# Mutating a minibinder against a Microbacterium DivIVA domain-containing protein

The target was a DivIVA domain-containing protein from Microbacterium.

Target sequence: MRSGDIRLKQFGEGPTGLFRFFSERFQADEVDEFLEQCARSLEAGERGFANAPLRGDDIVVKQFRYTRVGRGYDPDEVDDYLDEIVVALREYEMPTEAAEA

Starting binder sequence: SIAERLLTGLRAALAAVESAPGPDSTDGQLLGLFVERTIAAVEYTVDNAGSFSDDAVERRYAHYAPRLDEARRRLPEFLPRVAQ

A model of the two together, with the target as the first chain:
Amino acid sequence: MRSGDIRLKQFGEGPTGLFRFFSERFQADEVDEFLEQCARSLEAGERGFANAPLRGDDIVVKQFRYTRVGRGYDPDEVDDYLDEIVVALREYEMPTEAAEA
Amino acid sequence: SIAERLLTGLRAALAAVESAPGPDSTDGQLLGLFVERTIAAVEYTVDNAGSFSDDAVERRYAHYAPRLDEARRRLPEFLPRVAQ
Repeated sequence: MRSGDIRLKQFGEGPTGLFRFFSERFQADEVDEFLEQCARSLEAGERGFANAPLRGDDIVVKQFRYTRVGRGYDPDEVDDYLDEIVVALREYEMPTEAAEA
Repeated sequence: SIAERLLTGLRAALAAVESAPGPDSTDGQLLGLFVERTIAAVEYTVDNAGSFSDDAVERRYAHYAPRLDEARRRLPEFLPRVAQ
């Protein structure tokens, strides 16, 4: 997984029909903004820079607003993708020495 | 309460994933993250329940409860199977 892949990712708008009322969707603008931060963080790791805006743990705890109206993404699809990003980011997060320099 | 039951089950699932041999596998990391993220979401809902309506709190727990069932379904793939 590379930072460019994150910028090209497209999510479905979630399930159609009445079941949407019980599985509210993540607000799409909030997800898009956060994914850009994820892409910048992964890009920093790819280039060996120490200026990543997010660590993997920041992604794990991120909470999005739910919406029933407007543009929204399927929460399970978003969460699954974020977990893939965390795995990729954590490969650049050295256990000790690079973080202490 | 629903939150306590979810957290108890999710924390047990996380401990099981962390105890499994081969915690470095991609699938093990993804299951662990799936569980960790769900714990964080339930804890956030508990800590901020005063900022949500009762219906919004209930819908959040209803959204998270199936994730516990899924974690339990995926766990046997990572637990050691000892002949007993």

Every structure and every effect on binding described here was predicted by computation, not measured.

## Candidate 1: A41->Q + Y44->T

In binder helix 2, A41 grazed target Q63, and Y44 rested against it. After A41->Q + Y44->T, the binder was predicted to bind about as before, so the starting design remained the running best.

Binder Q41 hydrogen-bonded to target Q63 and the backbone of V60, V61 and K62, while binder T44 kept the Q63 contact. Elsewhere, hydrogen bonds to target I59 and Y66 disappeared, perhaps offsetting the gains.

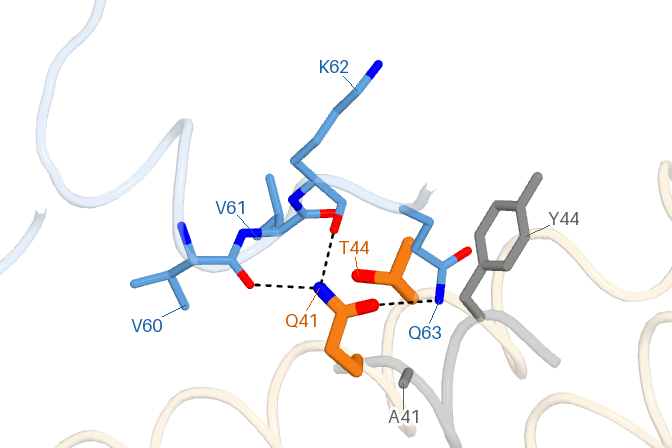
A41->Q + Y44->T beside target V60, V61, K62 and Q63, with old side chains gray, new ones orange and target residues blue. Each close-up shows one of several predicted models, with close polar atoms joined by dashes; the discussion ignores those that don't recur across predictions.

## Candidate 2: A40->V + H63->R

A40 in binder helix 2 brushed target V60, V61 and Q63, and H63 in helix 3 lay against target P75. The double mutant looked like a large improvement in the prediction and became the running best.

Binder V40 settled against target V61. Binder R63 kept the P75 contact, hydrogen-bonded to target Y66 and the P75 backbone, and formed salt bridges with target D76 and D79. A long cation plausibly suited this acidic patch, although valine's added nonpolar contact may have shared the credit.

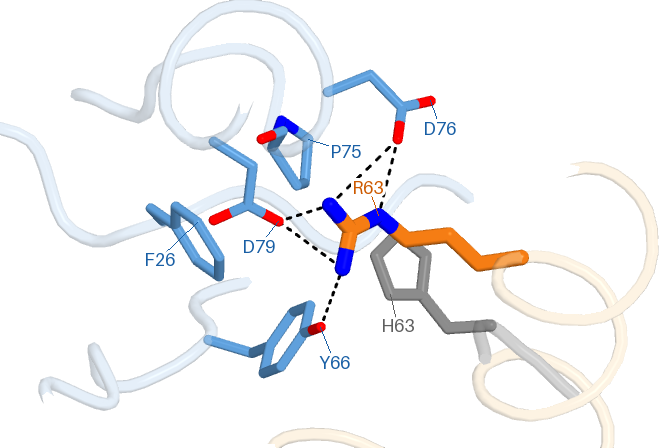
H63->R with target F26, Y66, P75, D76 and D79.

## Candidate 3: R63->N + Y64->L

Binder R63 engaged target Y66, P75, D76 and D79, while its neighbor Y64 hydrogen-bonded to target Y66. With R63->N + Y64->L, the binder was expected to bind worse, and neither mutation was kept.

Binder N63 only skimmed target Y66, and L64 had no lasting partner. The short, neutral asparagine probably could not replace the salt bridges, though losing the tyrosine may also have mattered.

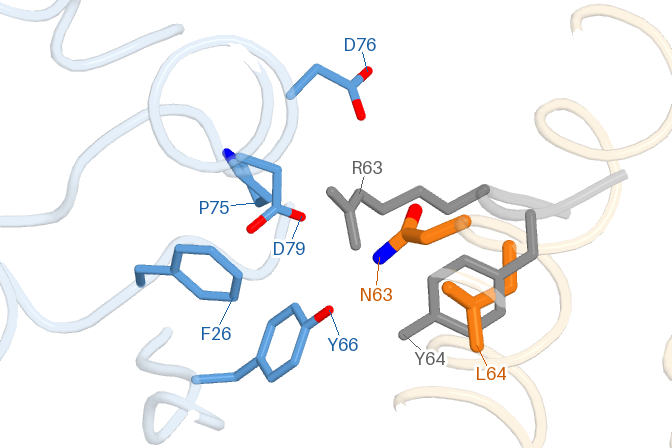
R63->N + Y64->L with target F26, Y66, P75, D76 and D79.

## Candidate 4: L30->A + R37->Q

In binder helix 2, L30 covered target D83, E84 and V87. Binder R37 paired with target D79 and D83 and hydrogen-bonded to the backbone of I59, V60 and K62. The variant's complex was predicted to be far weaker than the running best's, and it was dropped.

The binder could no longer be placed reliably on the target. Removing a nonpolar contact and a well-connected charge together likely undermined the hold of helix 2.

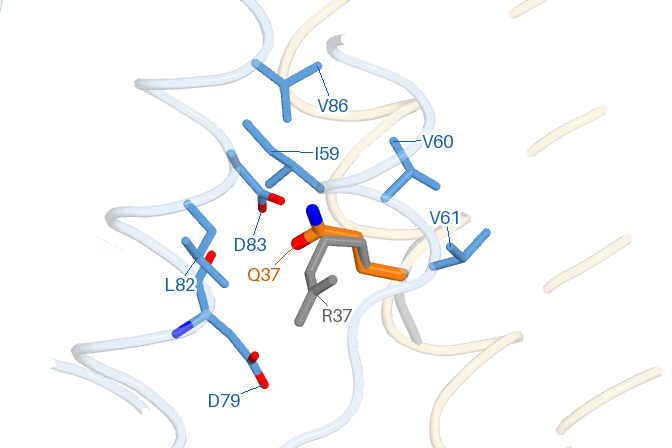
R37->Q, laid onto the earlier design's pose, with target I59, V60, V61, D79, L82, D83 and V86.

## Candidate 5: Q29->N + L33->Y

On the same binder helix, Q29 touched target V87, and L33 sat against target D83 and V86. The binder bearing Q29->N + L33->Y fell far below the running best in predicted binding and was discarded.

No dependable binding arrangement emerged. Tyrosine may have been too bulky for the leucine's place, or asparagine too short to reach target V87.

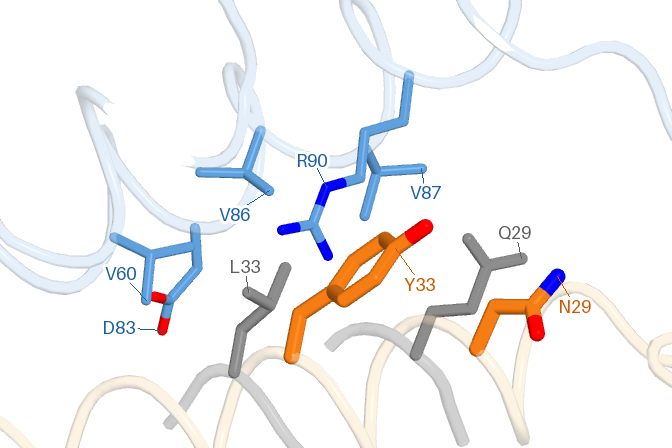
Q29->N + L33->Y with target V60, D83, V86, V87 and R90.

## Candidate 6: R60->E + R63->M

In binder helix 3, R60 paired with target E24 and leaned on target Y66, while R63 bridged target D76 and D79. After R60->E + R63->M, the binder was predicted to bind far more loosely, so the running best stood.

Its placement was too uncertain to assign contacts. Glutamate would probably repel target E24, and methionine offered the aspartates no countercharge.

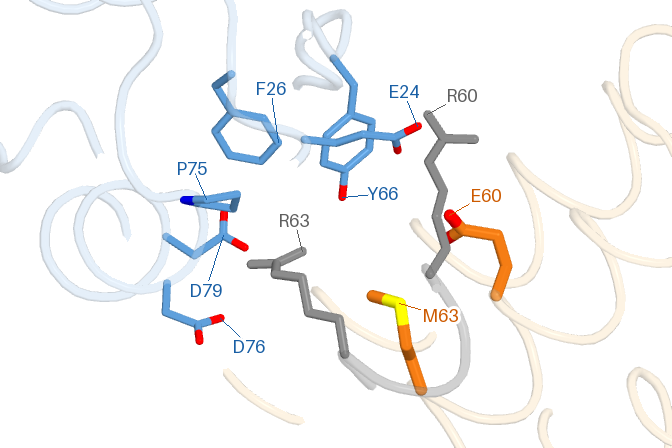
R60->E + R63->M with target E24, F26, Y66, P75, D76 and D79.

## Candidate 7: T26->R + P76->R

Neither T26 in binder helix 2 nor P76 in helix 3 had a persistent target contact. The T26->R + P76->R mutant looked like an improvement in computed binding and became the running best.

Binder R26 just reached target E84 and V87, while R76 remained unengaged, so contacts explained little. Extra positive charge near an acidic target, or removal of a helical proline, may have helped.

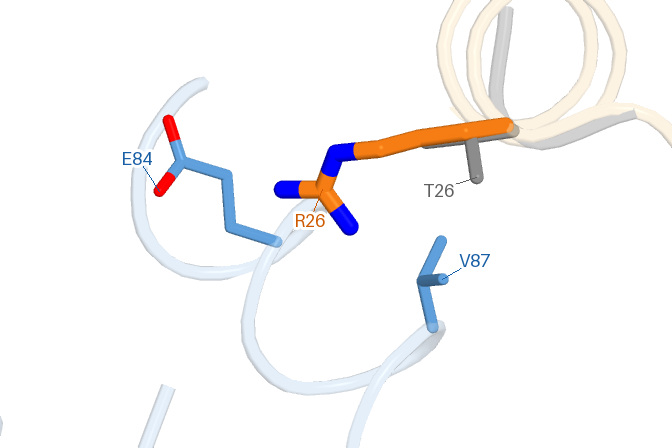
T26->R with target E84 and V87.

## Candidate 8: E43->L

E43 in binder helix 2 had no regular partner on the target. With E43->L, the binder was expected to bind far worse, and the glutamate was retained.

Binder L43 found no partner either, and binder R63 gained packing against target Y66. These contacts did not explain the loss. The glutamate may have supported the binder's own structure.

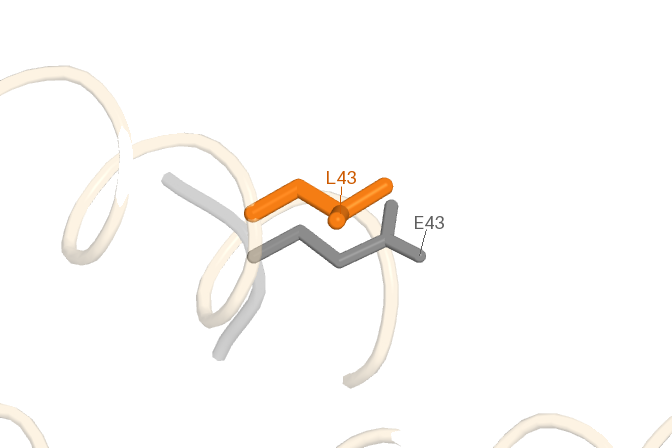
E43->L, with no target residue near enough to draw.

## Candidate 9: E36->R + R59->Q

E36 in binder helix 2 touched target V60. Binder R59, in helix 3, formed a salt bridge with target E24 but lay near the like-charged target R68. The variant's complex was modelled as less tight than the running best's and was set aside.

Binder R36 kept the V60 contact but approached target R90. Binder Q59 hydrogen-bonded to the backbone of target F22 and E24. New repulsion and the lost E24 bridge may have outweighed the gains, which included a salt bridge from binder D55 to target R68.

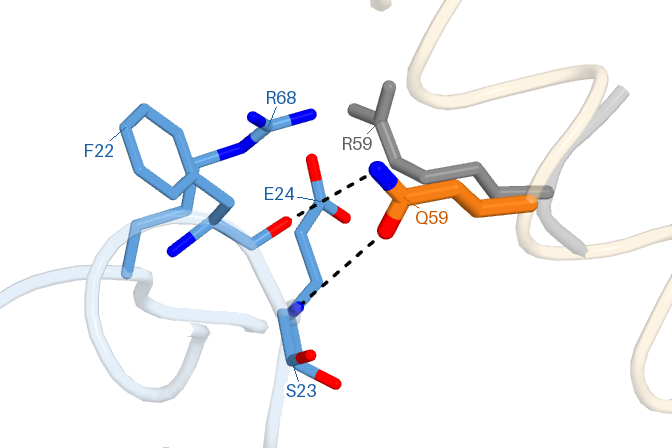
R59->Q with target F22, S23, E24 and R68.

## Candidate 10: F34->P + A41->N

In binder helix 2, F34 lightly contacted target D80 and D83, and A41 grazed target Q63. The binder bearing F34->P + A41->N greatly underperformed the running best in the prediction and was not kept.

Binder P34 met target D83, and binder N41 hydrogen-bonded to target Q63, but binder Q29 and L30 lost contacts. Proline lacks a backbone NH and likely distorted the helix, although its effect was not isolated.

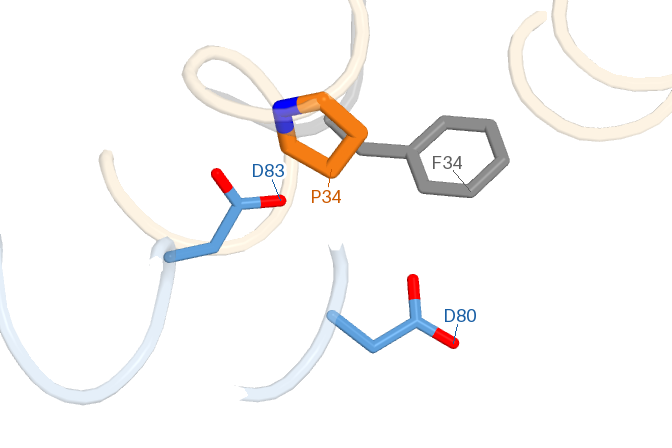
F34->P with target D80 and D83.

## Candidate 11: L33->Q + R60->M

Binder L33 rested on target D83 and V86, and binder R60 engaged target E24 and Y66. After L33->Q + R60->M, predicted binding was far looser, and the pair was dropped.

Binder Q33 stayed against target V86 and hydrogen-bonded to D83 and R90. Binder M60 kept the Y66 contact without the E24 salt bridge. The new hydrogen bonds apparently could not repay the loss of leucine's nonpolar surface, arginine's charge, or both.

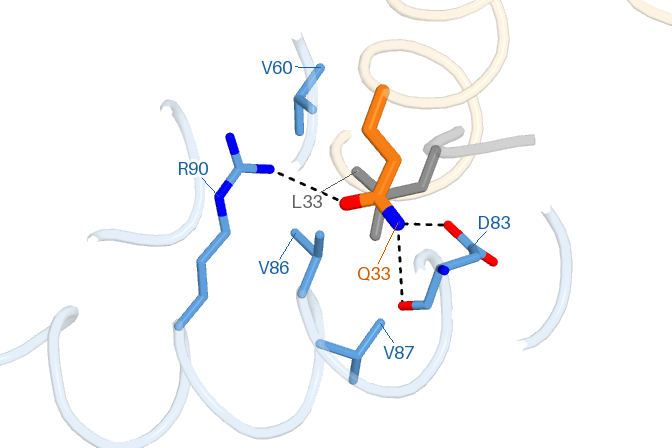
L33->Q with target V60, D83, V86, V87 and R90.

## Candidate 12: V40->L + R63->H

Binder V40 touched target V61, and binder R63 held target Y66, P75, D76 and D79. The V40->L + R63->H mutant looked like a large step backward in modelled binding, leaving the running best unchanged.

Binder L40 reached target V60 and V61, while binder H63 engaged only target D76, without a salt bridge. This again suggested a preference for arginine, though leucine's bulk could have contributed.

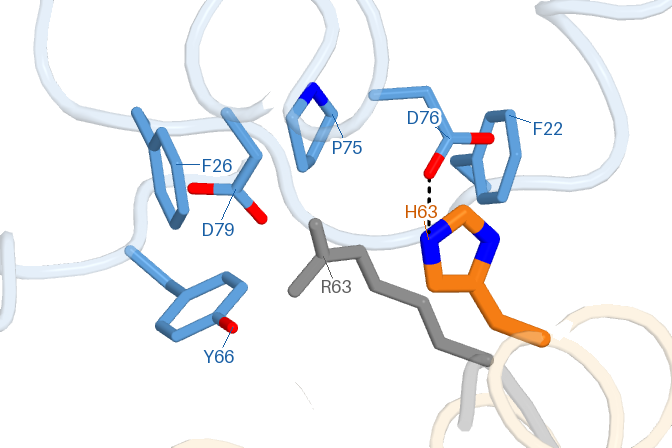
R63->H with target F22, F26, Y66, P75, D76 and D79.

## Candidate 13: A56->I + Y64->G

In binder helix 3, A56 lacked a stable contact, and Y64 by now only brushed target Y66. With A56->I + Y64->G, the binder was expected to bind about equally well, and the running best was retained.

Binder I56 grazed target E24, binder G64 had no partner, and binder R63 lost its hydrogen bond to target Y66. The binder's tyrosine seemed dispensable, unless isoleucine compensated for it.

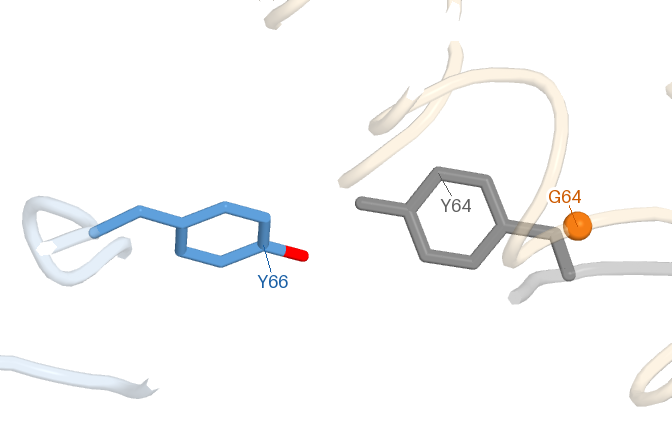
Y64->G with target Y66.

## Candidate 14: A20->S + S51->R

A20, in a binder loop, and S51, in helix 2, made no sustained target contact. The variant's complex was predicted to be tighter than the running best's, and both mutations were carried forward.

Neither new residue engaged the target, so contacts gave no explanation. Long-range attraction between arginine and the acidic target was one possibility.

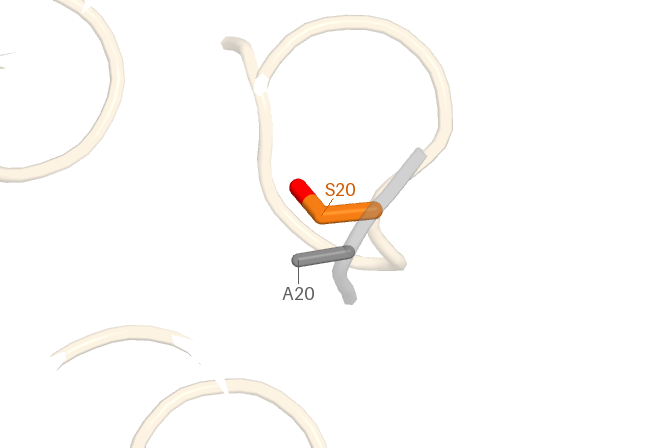
A20->S, with no target residue near enough to draw.

## Candidate 15: F34->L + R67->W

Binder F34 skimmed target D80 and D83, and R67 in binder helix 3 formed a salt bridge with target D76. The binder bearing F34->L + R67->W trailed the running best by a wide predicted margin and was discarded.

Binder L34 grazed target D83, and binder W67 lay against target D76 and hydrogen-bonded to it. Binder R37 gained a salt bridge to target D80 but let go of I59 and V60. The lost charge or this rearrangement could have been responsible.

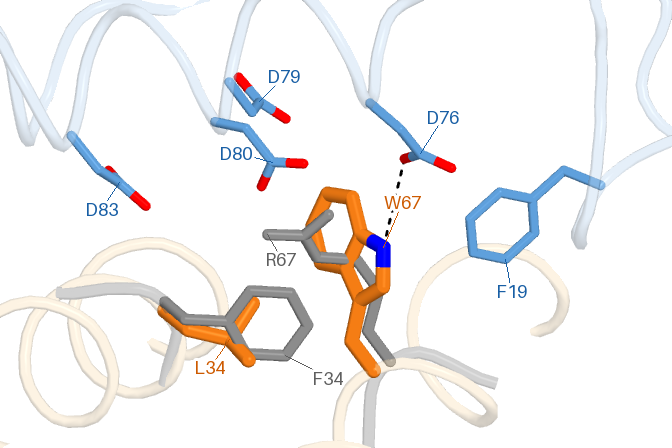
F34->L + R67->W with target F19, D76, D79, D80 and D83.

## Candidate 16: P66->R

P66 in binder helix 3 had no consistent target contact. After P66->R, the binder was predicted to bind tighter and became the running best.

Binder R66 had no partner itself, but binder R67 gained a salt bridge to target D79. Binder R37 met target L82 while losing hydrogen bonds to the V60 and K62 backbone. Replacing proline may have steadied the helix, and the added charge may also have helped.

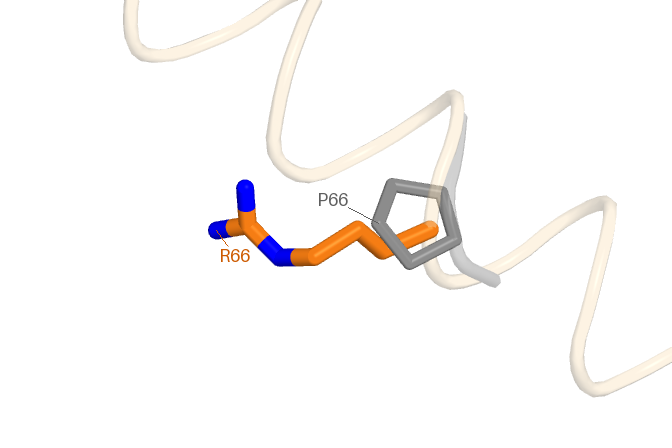
P66->R, with no target residue near enough to draw.

## The resulting design

The best design overall was candidate 16, carrying A20->S + T26->R + A40->V + S51->R + H63->R + P66->R + P76->R. Its interface was confidently modelled, and its predicted binding was far better than the starting design's.

Final sequence: SIAERLLTGLRAALAAVESSPGPDSRDGQLLGLFVERTIVAVEYTVDNAGRFSDDAVERRYARYARRLDEARRRLREFLPRVAQ

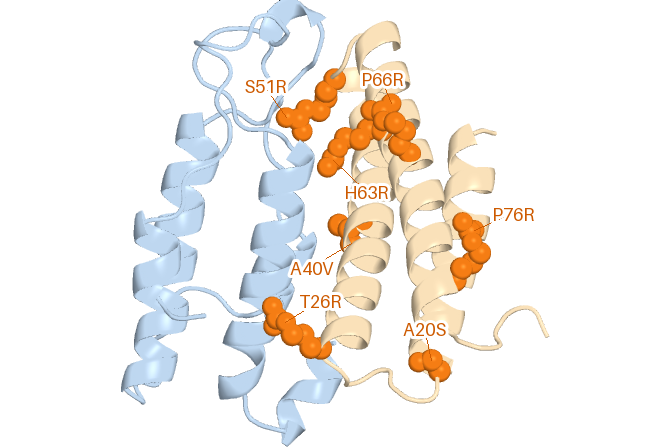
The whole final complex, with the target pale blue, the binder pale orange and side chains that differ from the start as orange spheres.

## What this target wants from a binder

The predictions favored arginines facing the target's acidic residues: binder R37 at target D79 and D83, binder R63 and R67 at target D76 and D79, and binder R59 and R60 at target E24. They also favored aliphatic side chains along helix 2, with binder L30 and L33 against target V87 and V86, respectively, and binder V40 against target V61. Binder Q29, E36 and Y44 completed that face. These positions were mutated in pairs, so their individual roles remained inferences.

Outside the main contacts, the predictions favored designs that added arginine, including in place of helix 3 prolines. Charge alone was not a sufficient guide, since E43->L removed a negative charge and fared far worse.

The predictions disfavored designs that neutralized or reversed the interface arginines, put tyrosine or glutamine at binder position 33, introduced proline into helix 2, or placed a positive charge beside target R90. Extra hydrogen bonds did not by themselves ensure better predicted binding.